# Editing a nanobody against a Ruminococcus inorganic pyrophosphatase

The starting design is a 113-residue nanobody (VHH) modelled against a largely hydrophobic patch of inorganic pyrophosphatase from Ruminococcus. Every structure here is computed, and every binding outcome is inferred from those structures without any measurement.

Target sequence: MTVRVTVDRPIGHIHHGHAYKVNYGYVQGVIGGDGHEQDAYILDSSIDFPVDSYVGEVIAVAVRDDDVENKWIVSNEKWTADEIYDKIGFIEKYFKTQIYLIENYPAHLL

Starting design: DVQLQASGGGSVQAGGSLRLSCVASQNISGFYIVGWYRQVPGSQRERVALIFLGVTIYAGSVEGRFTISRDNAKNSIYLQMNNLKPEDSAVYYCRAGGSGDYWGQGTQVTVSS

Predicted starting complex, target first:
Amino acid sequence: MTVRVTVDRPIGHIHHGHAYKVNYGYVQGVIGGDGHEQDAYILDSSIDFPVDSYVGEVIAVAVRDDDVENKWIVSNEKWTADEIYDKIGFIEKYFKTQIYLIENYPAHLL
Amino acid sequence: DVQLQASGGGSVQAGGSLRLSCVASQNISGFYIVGWYRQVPGSQRERVALIFLGVTIYAGSVEGRFTISRDNAKNSIYLQMNNLKPEDSAVYYCRAGGSGDYWGQGTQVTVSS
Repeated sequence: MTVRVTVDRPIGHIHHGHAYKVNYGYVQGVIGGDGHEQDAYILDSSIDFPVDSYVGEVIAVAVRDDDVENKWIVSNEKWTADEIYDKIGFIEKYFKTQIYLIENYPAHLL
Repeated sequence: DVQLQASGGGSVQAGGSLRLSCVASQNISGFYIVGWYRQVPGSQRERVALIFLGVTIYAGSVEGRFTISRDNAKNSIYLQMNNLKPEDSAVYYCRAGGSGDYWGQGTQVTVSS
């Protein structure tokens, strides 16, 4: 599924004392579990700088055990779950997060 | 909003087949999840078959026997159910999720031994 992510926390943005290491934003027109637009991380090995938006495919979902809202992973590249965690762990290490590639997403979580 | 109309249920003997259909009142081609759930009285609703972010996911109990598909031109979602068993008897509900989360009214499937 191809989506557009609007970036509202670009690389270098400070949130609760942590600088974002990847671009982060929301998928317009998709409502997440909290009733707001669906949040997403952008992973692209060619983008180590802030961007305003990104078009890519949803390749994975970060599932936190204590949150009704999952985070989508959007990229035009193939990434393993471990590689994804290495990129988003600067935030996700503070939660109990599991990364599921879309093809491995467990049905009981839907 | 979006209305989902489920149909195609009925009574069939074990080993038989049914095809469920779900028609949406509006365009759902951009919806990130579509699929089928089922429920027997007194039990929780069970996930049966989903298309989630372009990937097809089946419950283990139906894998190899059921096939989900979608036709975006017809705003429709289908469930082909083959080799039906008595434990497949339930009300089947279609779902579509995107700018909201929408459910069909259900269609009864009854499988006799």

Numbering is sequential along each chain, with no antibody scheme. Target residues are labelled as such, and all others belong to the binder.

CDR2 supplies most of the starting contacts. L53 lies against target M1, V58, W72 and I102, and F52 against target Y105 and L110. Around them, L50 meets target L110, V55 meets target I102 and E103, and I57 meets target A107. Framework R47 also rests on target A107 and hydrogen-bonds to its backbone. In CDR1, Y32 covers target M1, V30 and W72, while G98 in CDR3 shares a backbone hydrogen bond with target I31.

This design is our first lead. Each variant is made from the current lead and replaces it only if predicted to bind better.

## L50Y

For the L50Y variant, we'd expect weaker binding than the current lead's. Tyrosine keeps the contact with target L110 and adds a hydrogen bond to the backbone of target A107, but R47 stops packing against that alanine. A new hydrogen bond may not repay what it costs a neighbor.

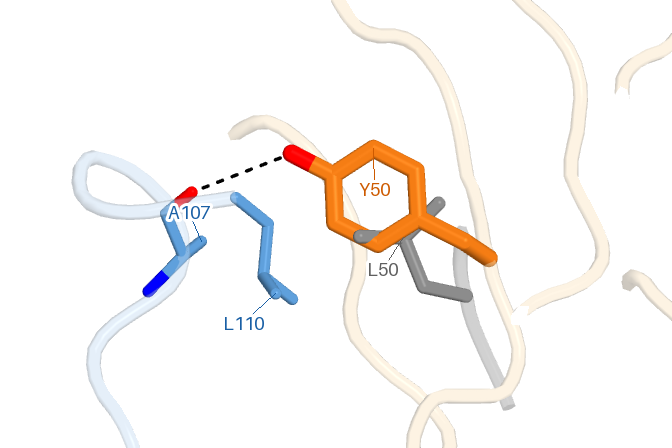
L50Y beside target A107 and L110, with the old side chain gray, the new one orange and target residues blue. Throughout, dashed lines are the polar contacts of just the one model drawn; a bond that most other predictions lack is treated as absent in the text.

## F52E

The F52E variant is predicted to leave the binder far less able to bind. No reliable pose emerges. The phenyl ring lies against target Y105 and L110, and burying a charged carboxylate there probably costs too much lost hydration.

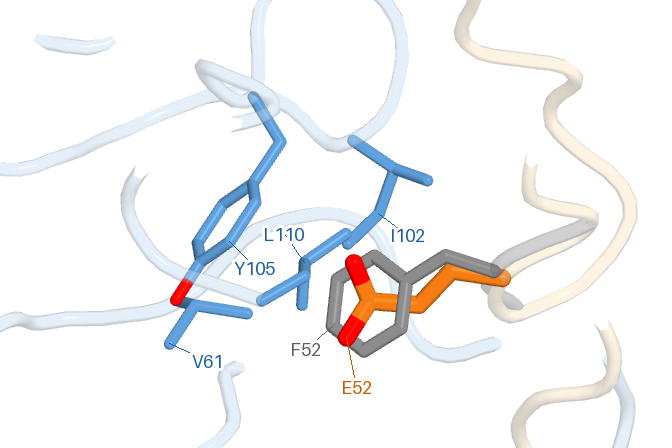
F52E laid onto the lead's pose, with target V61, I102, Y105 and L110.

## V55F

Carrying V55F, the binder is expected to bind far worse than the current lead. Valine fits beside target I102 and E103, whereas the variant cannot be placed with confidence. The ring may be too large for this spot.

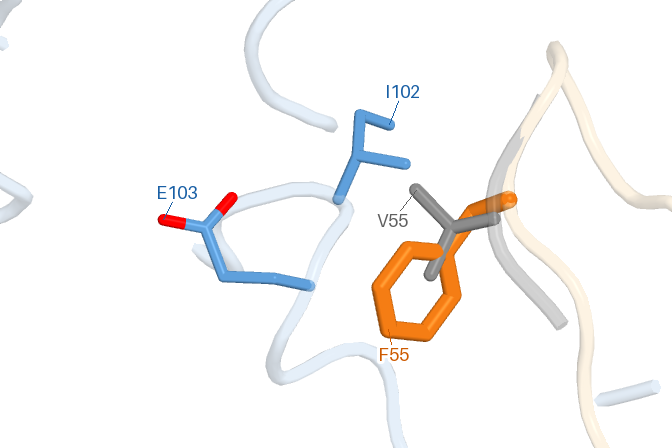
V55F beside target I102 and E103.

## F52I

F52I leaves predicted binding about where it was. The binder shifts, and isoleucine meets target V61 and N70 instead of target Y105 and L110. Y32 gains hydrogen bonds to target Q38 and the backbone of target I31, and L53 picks up target Y105. In exchange, Y32, R47 and L50 lose their packing against target M1, A107 and L110, respectively. The gains and losses appear to cancel, and F52 stays.

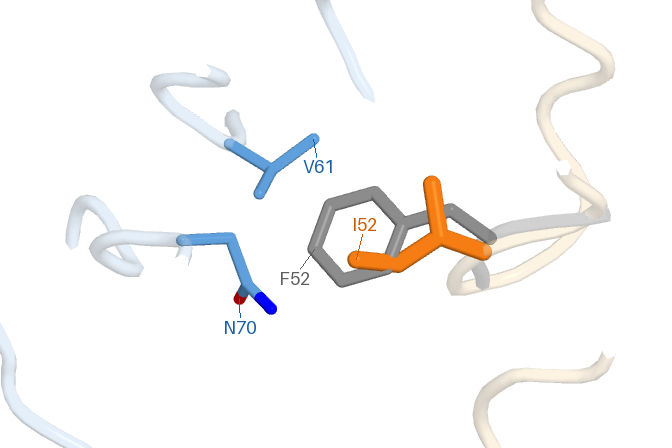
F52I with target V61 and N70, the old binder laid onto the new pose.

## V55I

With V55I, we'd expect binding to be weaker than the current lead's. The longer side chain keeps target I102 but loses target E103. Both enlargements of V55 fare worse, which suggests limited room.

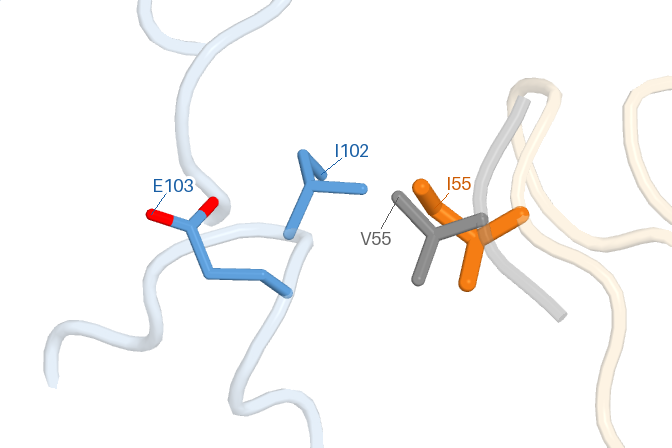
V55I beside target I102 and E103.

## L53F

The L53F variant is predicted to leave the binder better able to bind. Phenylalanine touches the same residues as leucine: target M1, V58, W72 and I102. Its broad, flat ring plausibly fills this hydrophobic site more completely. L53F is carried forward into the current lead.

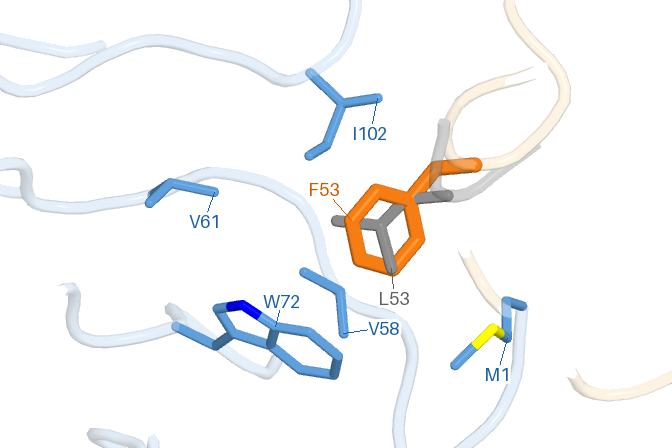
L53F among target M1, V58, V61, W72 and I102.

## F31K and F53N

Carrying F31K and F53N, the binder is modelled to bind far worse, with no dependable pose. F31 in CDR1 only grazes target M1 in the lead, while F53 occupies the hydrophobic site around target W72. Putting a small polar amide there is a likely problem, but the two edits cannot be separated.

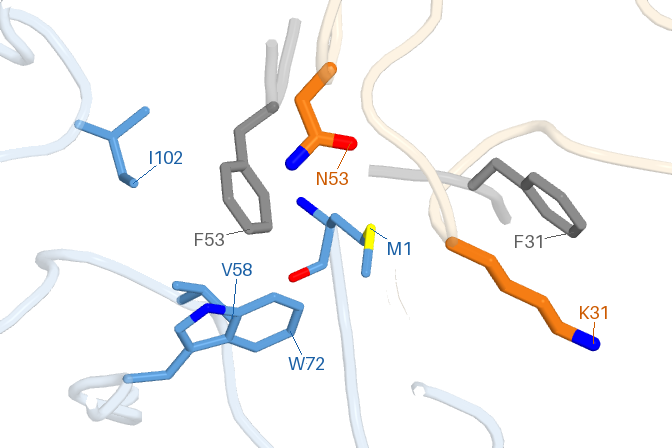
F53N and F31K laid onto the lead's pose, with target M1, V58, W72 and I102.

## F53I

F53I, placed in the current lead, shifts predicted binding sharply for the worse. Isoleucine still reaches target M1, V58, W72 and I102, but the binder moves, Y32 loses target M1, and G98 loses its hydrogen bond to target I31. Hydrophobicity alone seems insufficient, and branching next to the backbone may give the wrong shape.

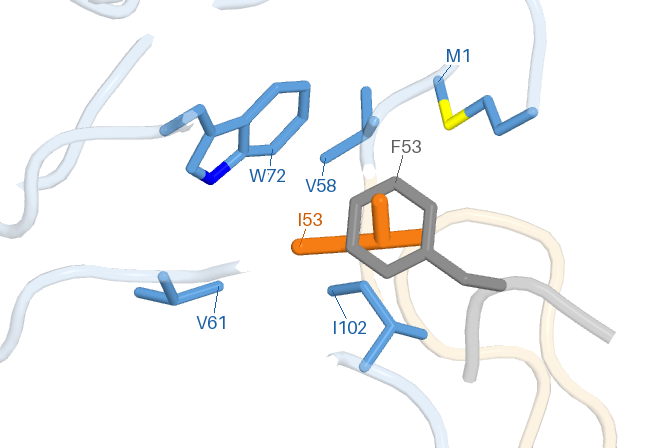
F53I among target M1, V58, V61, W72 and I102.

## F53P

For F53P, we'd expect far weaker binding than the current lead's. The binder's placement becomes uncertain. Proline probably cannot span the site around target W72 as phenylalanine does, and its constrained backbone may distort CDR2.

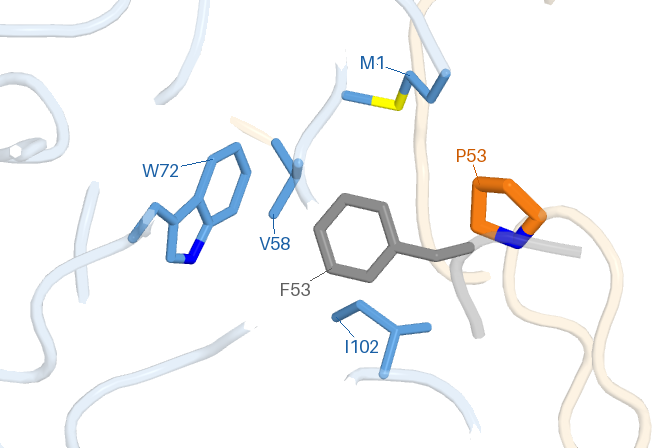
F53P laid onto the lead's pose, with target M1, V58, W72 and I102.

## G98S

The G98S variant is expected to leave the binder less able to bind. The backbone hydrogen bond to target I31 gives way to a glancing contact, and Y32 loses target V30. Glycine allows backbone angles that other residues disfavor, so even a small side chain may upset this pairing.

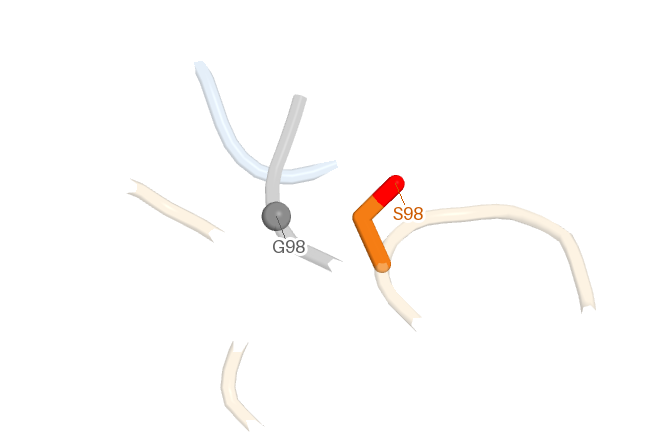
G98S, with no target residue close enough to be drawn.

## I33L and F53V

Carrying I33L and F53V, the binder is predicted to bind far worse and finds no convincing pose. In the lead, I33 in CDR1 just brushes target L110, while F53 covers the site around target W72. A poor fit for small, branched valine would agree with F53I, though I33L may also contribute.

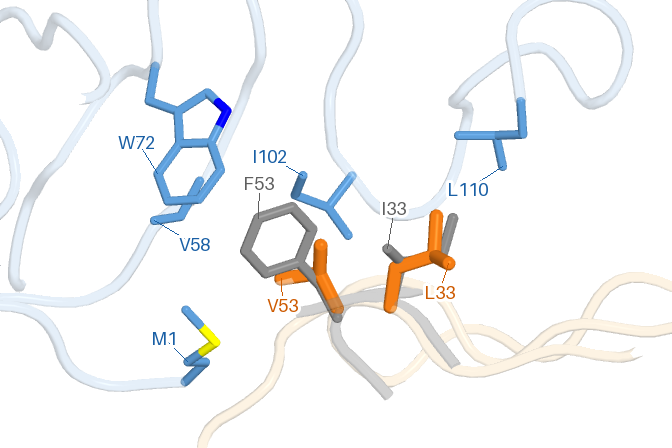
F53V and I33L laid onto the lead's pose, with target M1, V58, W72, I102 and L110.

## G100T

G100T shifts predicted binding unfavorably. This CDR3 glycine lightly touches target I31, whereas threonine holds no consistent contact. Y32 also loses target V30, and G98 its hydrogen bond to target I31. The same losses follow G98S, suggesting that both glycines help shape the loop.

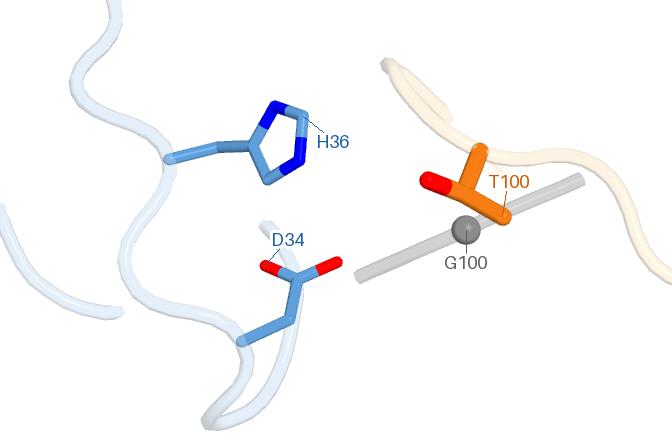
G100T with target D34 and H36, the old binder laid onto the new pose.

## R95T

For R95T, we'd expect binding to be far weaker than the current lead's. No trustworthy pose remains. R95 in CDR3 only skims target L110, so its contacts do not explain a loss this large.

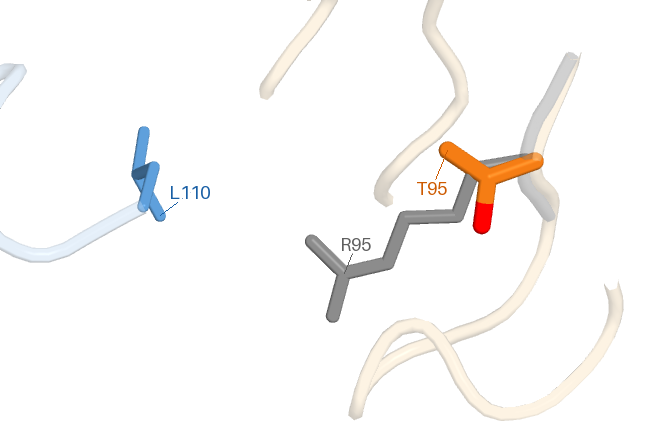
R95T laid onto the lead's pose, with target L110.

## G30S and Y32R

Together, G30S and Y32R are predicted to leave the binder less able to bind. In CDR1, serine keeps glycine's faint contact with target M1 and also brushes target G29 and V30. Arginine merely grazes target W72, where tyrosine covers target M1, V30 and W72. F53 gains target V61 and S99 gains target I31, but G98 loses its hydrogen bond. The lost aromatic packing may matter, although neither edit is tested alone.

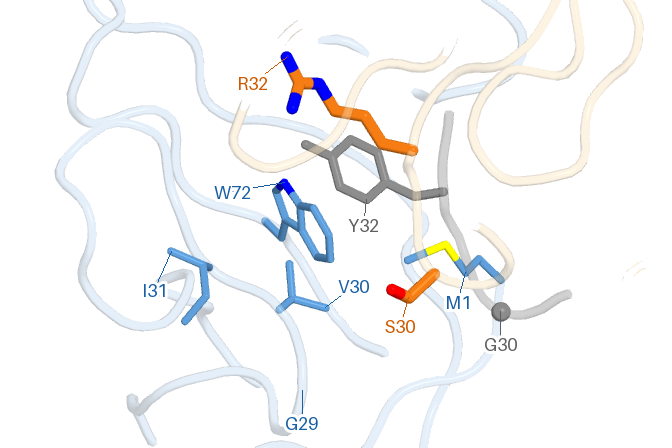
Y32R and G30S with target M1, G29, V30, I31 and W72.

## Y32N and G100Q

Carrying Y32N and G100Q, the binder is expected to bind far worse, and its pose is unresolved. One edit removes the ring lying on target M1, V30 and W72, and the other adds bulk to CDR3 near target I31. Either or both could be responsible.

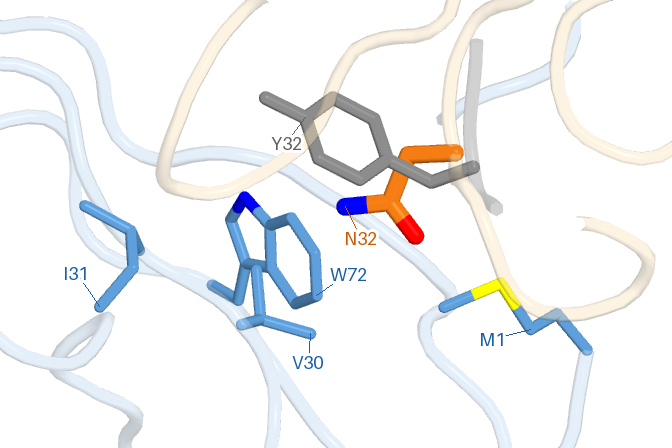
Y32N laid onto the lead's pose, with target M1, V30, I31 and W72.

## L50T and S99P

L50T and S99P, placed in the current lead, shift predicted binding favorably. Threonine retains only a trace of leucine's contact with target L110. In CDR3, serine's backbone hydrogen bond to target G29 is replaced by proline packing against target G33 and V68.

The binder settles into a different pose. Y32 leaves target M1, V30 and W72, while CDR1 gathers around target I31: N27 rests against it, and S29 and G30 hydrogen-bond to its backbone. Proline may stiffen CDR3, and the smaller threonine may allow the move, but neither can be credited alone. Both edits are carried forward.

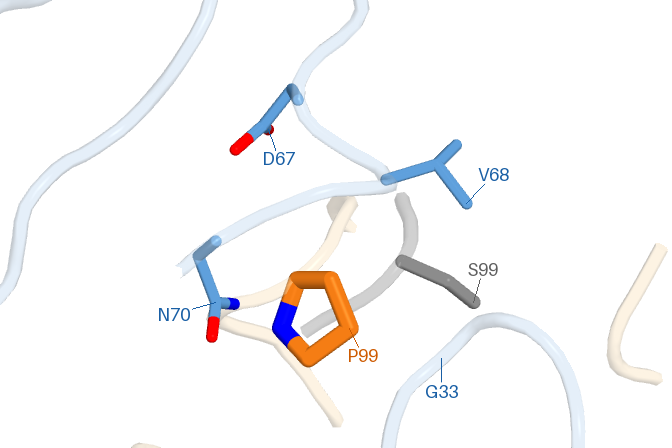
S99P with target G33, D67, V68 and N70, the old binder laid onto the new pose.

## N27G and F53Y

With N27G and F53Y, we'd expect far weaker binding than the current lead's. The variant has no reliable pose. Glycine removes the side chain resting on target I31 and may loosen CDR1. Tyrosine adds a hydroxyl to the ring lying among target M1, V58, V61, W72 and I102, where it may lack room or a polar partner. Their effects cannot be told apart.

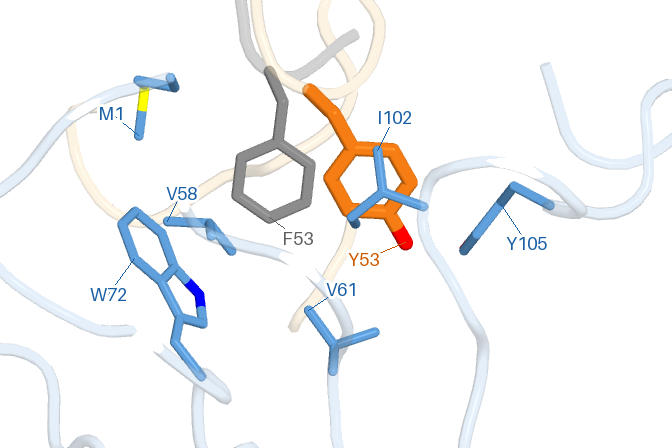
F53Y laid onto the lead's pose, with target M1, V58, V61, W72, I102 and Y105.

## The final design

The best design carries L50T, L53F and S99P. It is predicted to bind far better than the starting design, with a confidently modelled interface.

Final design: DVQLQASGGGSVQAGGSLRLSCVASQNISGFYIVGWYRQVPGSQRERVATIFFGVTIYAGSVEGRFTISRDNAKNSIYLQMNNLKPEDSAVYYCRAGGPGDYWGQGTQVTVSS

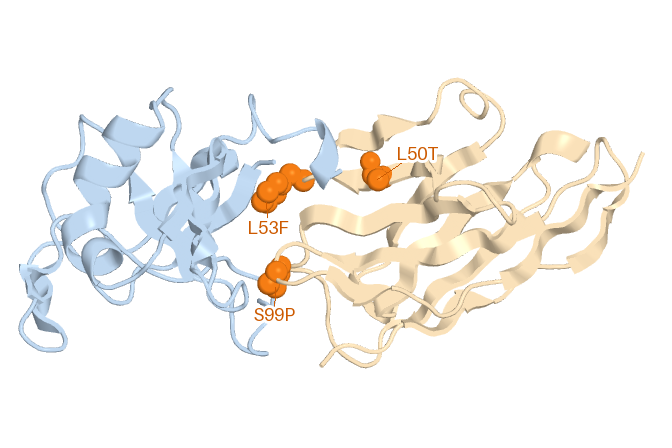
The whole final complex, with the target pale blue, the binder pale orange and the side chains from L50T, L53F and S99P as orange spheres.

## What this target wants from a binder

The predictions favor a hydrophobic center with well-matched shapes. F53 covers target M1, V58, V61, W72 and I102, and does better there than leucine and much better than isoleucine. F52 lies against target I102, Y105 and L110. That position tolerates isoleucine in the starting design, but not glutamate. Nearby, Y32 meets target V61 and Y105 and hydrogen-bonds to the latter, I33 meets target Y105 and L110, and framework Y37 joins them on target L110.

Around this center, the favored design hydrogen-bonds to the target's backbone: S29 and G30 to target I31, R95 to target L109, and G100 to target D67. N27 adds packing against target I31, F31 against target G33, and P99 against target G33 and V68.

The predictions support keeping T50 and P99 together, along with R95 and the glycines at binder positions 98 and 100. They argue against tyrosine at 50, negative charge at 52, side chains larger than valine at 55, and isoleucine or proline at 53. Replacing Y32, or putting asparagine, valine or tyrosine at 53, also looks unfavorable, though that evidence comes only from paired edits.